Mutational analysis of a minibinder against a Sphingomonas response regulator receiver domain

The target is a response regulator receiver domain-containing protein from Sphingomonas.

Target sequence: MTNRVLLVEDEPLIAMMLEDFLDVLDRQCAGTADCVETALPLVEAGGFDCAILDVNLRGGEKSWPIAAALAERQVPFVFATGGADDMIAEEFRGRPILQKPFTLDGVEKALDALA

Starting binder sequence: NKKLRRAHEKIAKILIKIYGKVIRKGKRLIKENAGNGDQFRRLKSTLATAISYAKRDIMKQIRMIRLN

This is the structural model for those sequences.
């Protein structure tokens, strides 16, 4: 079952919006993290089927360590990007992309592509 | 198509509710942080982003309603 979603998003209003989108889509928010330091323990703990992972986090931090941890555990994820697609690291090529600005339909399609 | 139009109308109502909640929360947070310069500016930027998302997402549904 691919209905439990980990959210990695550093903007709390956007994270709240995504949680509501998940609820409408009959998915569960399994947790929310805003940086690598808080995300990695959640990835290690498990309890989710997939993730939406913002490429850029506050402070110039990239989410690559989180993506690597998810890939190691064979957990599917989608990258959320603001249009600077040249920043997707080569080892993550082929992962689905969720383009900002988000729409309900765009989120649904990205998650459906992971299933 | 009457079924397709109704589906888009339902989605539009849901989006108005979701974005309305986000925008109300954002406005409250901005008011509560009026003297906290960096957080105030960050919250205003985030709210503007959410409003932009709302306009695009809801307008897409309105166009689909008009087409059906």
């Amino acid at each position: 079952m691919t209905n439990r979603v980990l959210l990695v998003e550093d903007e709390p209003l956007i994270a709240m919006m995504l949680e509501d989108f998940l609820d409408v889509l009959d998915r569960q928010c399994a947790g929310t993290a805003d940086c690598v330091e808080t995300a990695l323990p959640l990835v290690e703990a498990g309890g989710f089927d997939c993730a939406i992972l913002d490429v850029n986090l506050r402070g110039g931090e990239k989410s690559w360590p989180i993506a690597a941890a998810l890939a190691e555990r064979q957990v599917p994820f989608v990258f959320a990007t603001g249009g600077a697609d040249d920043m997707i690291a080569e080892e993550f090529r082929g992962r689905p992309i969720l383009q900002k600005p988000f729409t309900l339909d765009g989120v649904e399609k990205a998650l459906d592509a992971l299933a | 198509n009457k079924k397709l139009r109704r589906a888009h109308e339902k989605i539009a109502k849901i989006l108005i509710k979701i974005y309305g909640k986000v925008i109300r929360k954002g406005k409250r947070l901005i008011k509560e942080n009026a003297g906290n310069g960096d957080q105030f500016r960050r919250l205003k930027s985030t709210l503007a982003t959410a409003i932009s998302y709302a306009k695009r997402d809801i307008m897409k549904q309105i166009r689909m309603i008009r087409l059906n």

All structures and binding effects described here are computed estimates, and confirming them would take experiments.

The L15M/R56H mutant has lower predicted affinity than the starting design, which remains the template. In the template, Leu15 on helix 1 rests against target Phe21 and Leu104, and Arg56 on helix 2 lies against target Pro101. The mutant cannot be placed reliably on the target, so its contacts are unknown and neither mutation can be singled out.

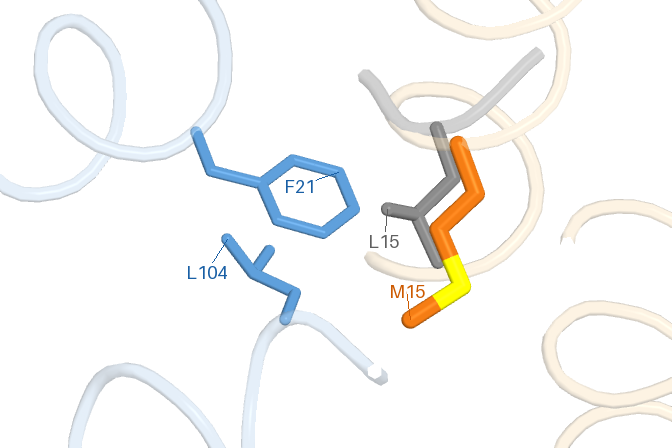
L15M beside target Phe21 and Leu104, with the old side chain in gray, the new one in orange and target residues in blue. These views use one predicted model apiece and draw its polar contacts as dashes; only those that persist from model to model count as bonds in the text.

V22W/K25Y leaves predicted affinity essentially unchanged and is not retained. On helix 1, binder Val22 contacts target Leu13, Met16 and Met17, whereas the larger Trp22 reaches Met17, Asp20 and Phe21 and hydrogen bonds to Asp20. Binder Tyr25 keeps the lysine's contacts with target Leu13 and Met16. Other contacts shift, including a loss between binder Tyr19 and target Met17, so gains and losses may cancel.

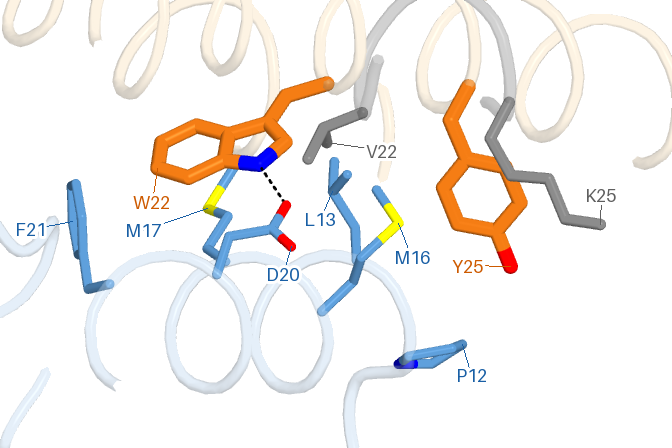
V22W/K25Y with target Leu13, Met16, Met17, Asp20 and Phe21.

With K25E/Y53F, predicted affinity decreases sharply, and no dependable binding mode emerges. Template Tyr53 on helix 2 sits among target Ile14, Met17, Pro101 and Phe102, and phenylalanine keeps its ring but lacks the hydroxyl. Binder Glu25 reverses a charge facing the target helix that carries Asp20. Either change could be responsible.

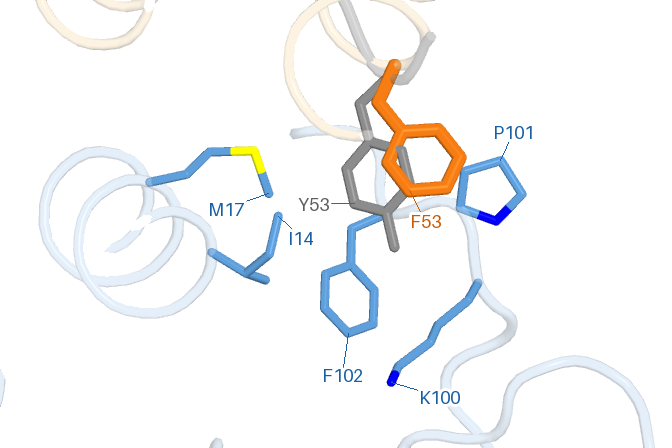
Y53F, overlaid on the template's pose, with target Ile14, Met17, Pro101 and Phe102.

S45T is equivalent to the template by the score and is not adopted. Neither serine nor threonine at this helix 2 position makes a lasting target contact, which probably explains why the added methyl group matters little.

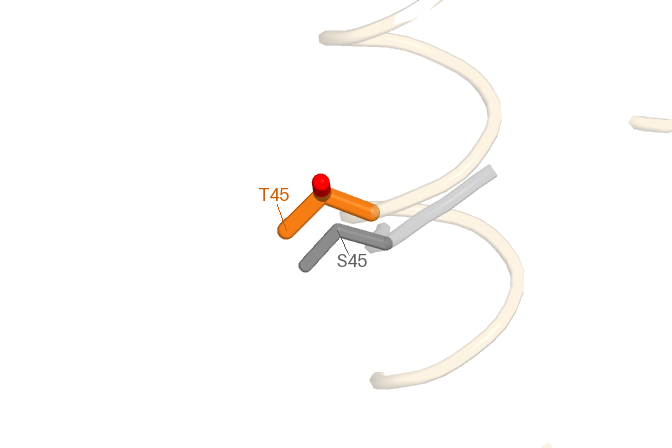
S45T, with no target residue near enough to be drawn.

The K21L/L29V mutant is far inferior by the score. On helix 1, binder Lys21 forms a salt bridge with target Asp20, which leucine cannot replace, and binder Leu29 only grazes target Leu13. Loss of the charge pair is a plausible cause, but the mutant has no reliable modelled complex and the shorter Val29 may contribute.

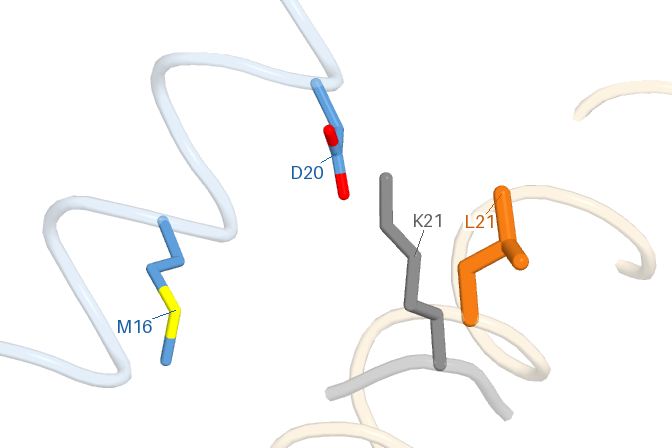
K21L beside target Met16 and Asp20.

Predicted affinity decreases with Y53K. The binder's tyrosine spans target Ile14 and Met17 on a helix and Pro101 and Phe102 on a loop, whereas the lysine mutant's placement is uncertain. This single mutation suggests that a flexible, charged chain is a poor substitute for a broad ring on this nonpolar patch.

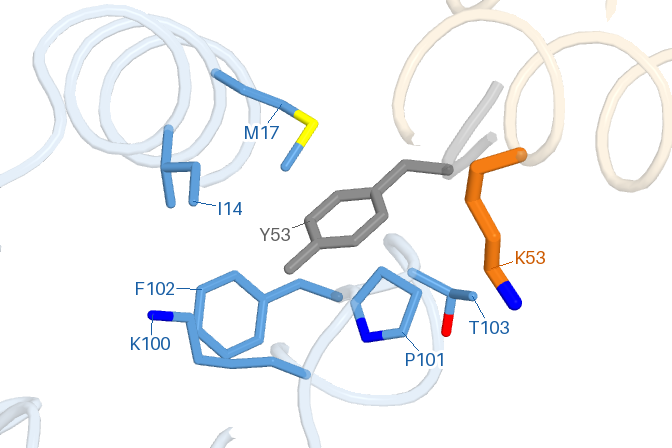
Y53K among target Ile14, Met17, Lys100, Pro101 and Phe102.

I18Y/G26Y causes a large decrease in predicted affinity. On helix 1 of the template, Ile18 lies against target Asp20 and Phe21, and Gly26 makes marginal contact with target Leu13. Two added aromatic rings may crowd the target helix, although the mutant yields no trustworthy arrangement in which to check this.

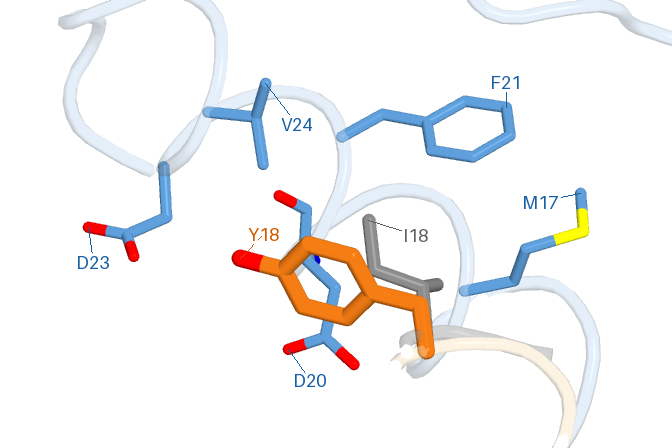
I18Y, superimposed on the template's pose, with target Met17, Asp20, Phe21 and Val24.

V22I has no appreciable effect on predicted affinity, and valine is kept. Binder Ile22 meets the same target residues, Leu13, Met16 and Met17. Together with the earlier tryptophan mutant, this suggests that the position accepts larger hydrophobic side chains without clear benefit.

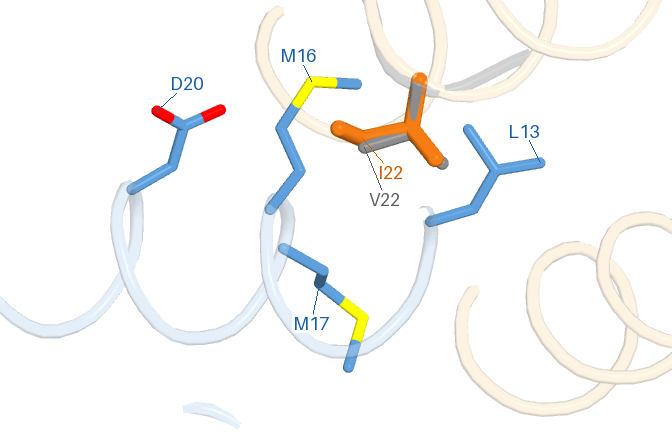
V22I with target Leu13, Met16, Met17 and Asp20.

With T46S, predicted affinity increases greatly, and this mutant becomes the template. Binder Thr46 on helix 2 contacts target Glu11 and Leu13, whereas Ser46 sits against Pro12 and Leu13 and hydrogen bonds to the Leu13 backbone. Removing the methyl group probably lets the hydroxyl approach the start of the target helix, where backbone amides typically lack partners. Binder Arg42 also gains a salt bridge with target Asp34, while the one between binder Lys60 and target Asp105 is lost.

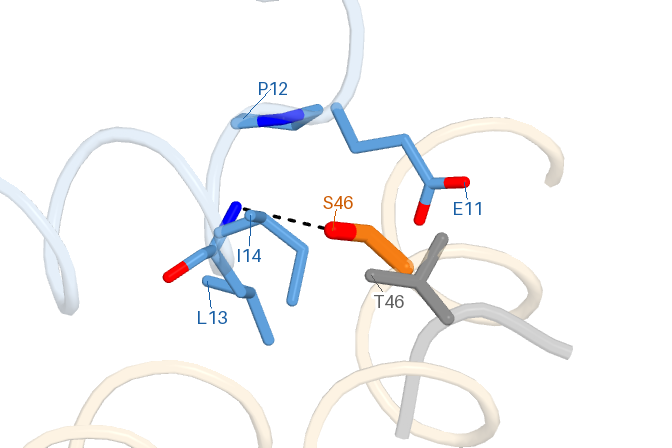
T46S beside target Glu11, Pro12, Leu13 and Ile14.

I18F/D38E is far inferior to the new template by the score, and its bound position is unresolved. Phenylalanine again puts a ring where binder Ile18 meets target Asp20 and Phe21. On helix 2, binder Asp38 forms a salt bridge with target Arg58, and glutamate keeps the charge but adds length. Crowding or a misaligned charge pair could each account for the result.

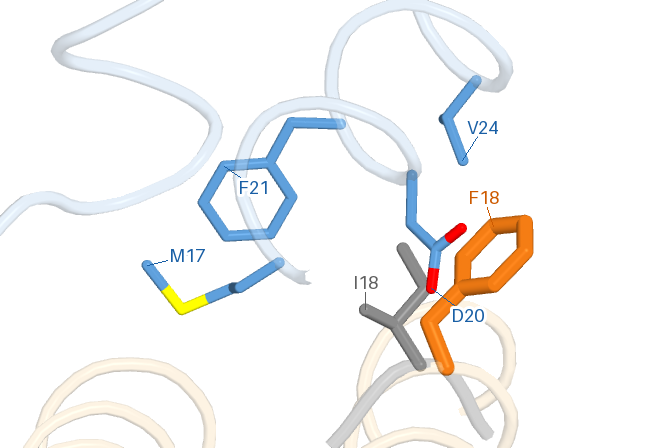
I18F with target Met17, Asp20, Phe21 and Val24.

The I11T/L15I mutant is superior by the score, and both helix 1 mutations are carried forward. Binder Ile11 has no persistent target contact, while Thr11 brushes target Leu104 and Asp105. Binder Ile15 keeps the leucine's contact with target Leu104 but loses Phe21. Elsewhere, binder Ile18 reaches target Val24 and binder Gln61 hydrogen bonds to target Asp105. The benefit may come from a small resettling of the helices, and it cannot be assigned to either mutation alone.

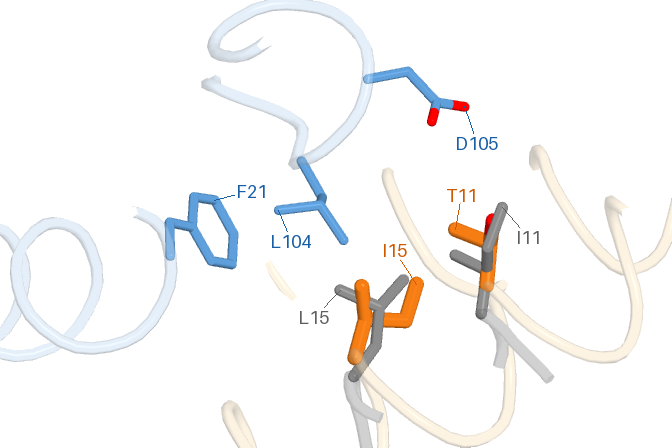
I11T/L15I near target Phe21, Leu104 and Asp105.

Predicted affinity holds steady with M59G, and the template keeps methionine. This helix 2 position has no stable contact with the target before or after. Glycine generally destabilizes helices, but no such cost is apparent here.

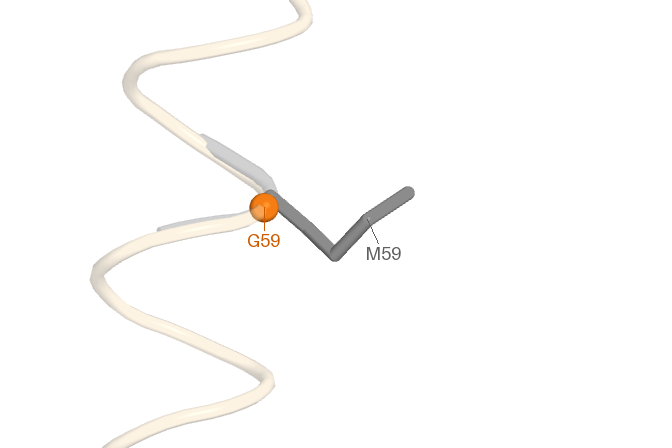
M59G, with no target residue within drawing distance.

For S46D/L47I, predicted affinity decreases steeply. Binder Asp46 still touches target Leu13 but lacks the serine's backbone hydrogen bond and Pro12 contact, and it brings a negative charge close to target Glu11. Binder Ile47 only skims target Leu13, which Leu47 contacts fully, and the salt bridge from binder Arg42 to target Asp34 disappears. Repulsion and the lost hydrogen bond are likely causes, though the two mutations are not separated.

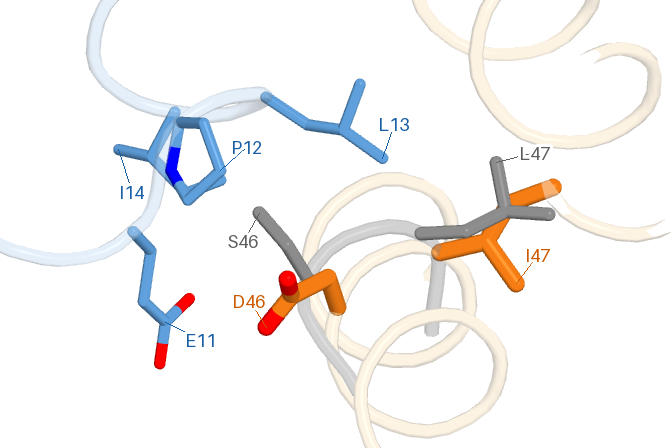
S46D/L47I beside target Glu11, Pro12, Leu13 and Ile14.

By the score, I18M/R42D is far inferior, and it gives no credible docked structure. Template Arg42 hydrogen bonds to the backbone of target Asp10 and pairs with Asp34, despite lying against the like-charged Arg58. Aspartate would present a negative charge to those acidic loop residues. Methionine also replaces the branched binder Ile18 against target Asp20, Phe21 and Val24, so the charge reversal may not be the only cause.

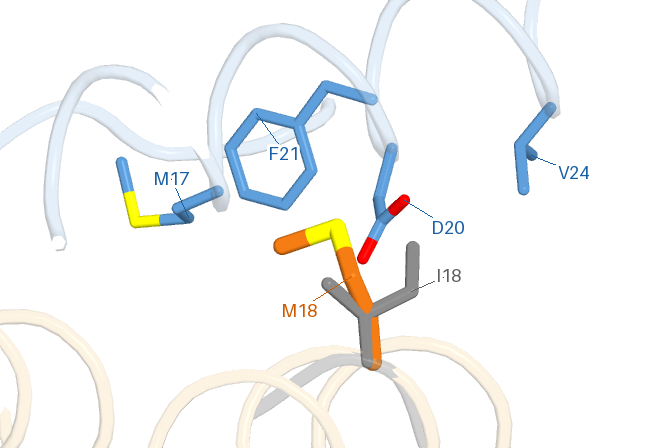
I18M, placed on the template's pose, with target Met17, Asp20, Phe21 and Val24.

A50V/R56V increases predicted affinity, and both helix 2 mutations enter the template. Binder Ala50 scarcely reaches target Leu13 and Ile14, whereas Val50 nestles against both, and binder Val56 preserves the arginine's contact with target Pro101. Binder Leu43 gains contact with target Leu13, while binder Val22 loses target Met16. Fuller coverage of the hydrophobic surface is a reasonable explanation, although neither valine is tested alone.

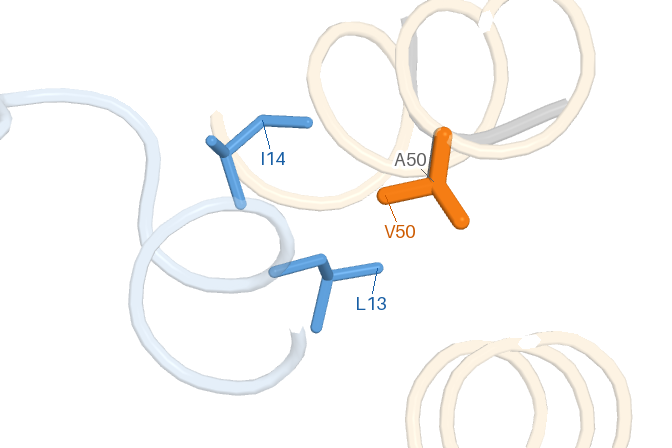
A50V with target Leu13 and Ile14.

Q61E is level with the template by the score and is not kept. Binder Gln61 on helix 2 hydrogen bonds to target Asp105, while Glu61 makes no sustained contact. The lost bond carries no evident penalty, which suggests that it contributes little.

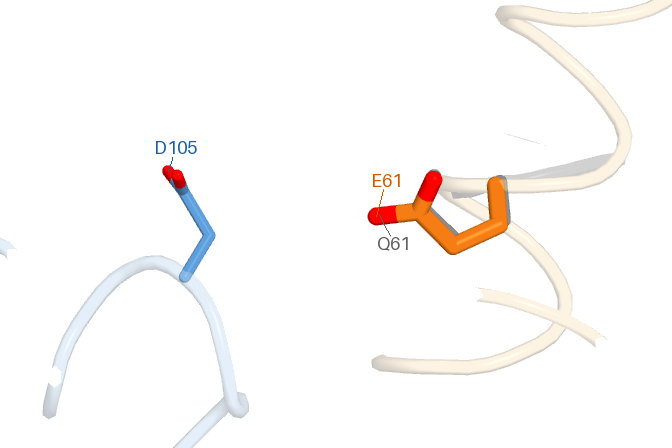
Q61E near target Asp105.

The best design overall carries I11T/L15I/T46S/A50V/R56V. Its predicted affinity is far higher than that of the starting design, and its interface is modelled with confidence.

Final binder sequence: NKKLRRAHEKTAKIIIKIYGKVIRKGKRLIKENAGNGDQFRRLKSSLATVISYAKVDIMKQIRMIRLN

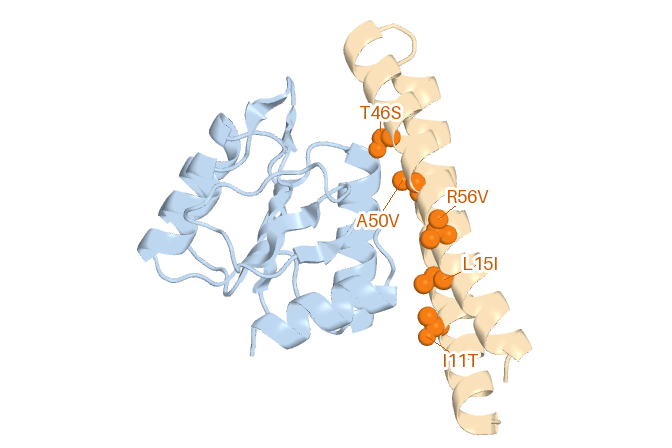
The final complex, with the target in pale blue, the binder in pale orange and side chains that differ from the start as orange spheres.

The predictions favor a binder that covers the target's hydrophobic helix face, from Leu13 to Val24, and makes polar contacts at its edges. The clearest preferences, each supported by a single mutation, are a small hydroxyl side chain at binder position 46, where serine bonds to the target Leu13 backbone, and tyrosine over lysine at position 53, between that helix and the target's Pro101 loop. Paired mutations give less direct support for branched aliphatic residues in the binder (Ile15, Ile18, Val50 and Val56), and for binder Lys21 and Arg42 opposite target Asp20 and Asp34, respectively. Binder position 22 accepts several hydrophobic side chains, and positions 45, 59 and 61 tolerate the changes tried.

The predictions disfavor mutants with acidic residues at binder positions 25, 42 or 46, aromatic rings at 18 or 26, or no positive charge at 21, although each of these is seen only alongside a second mutation.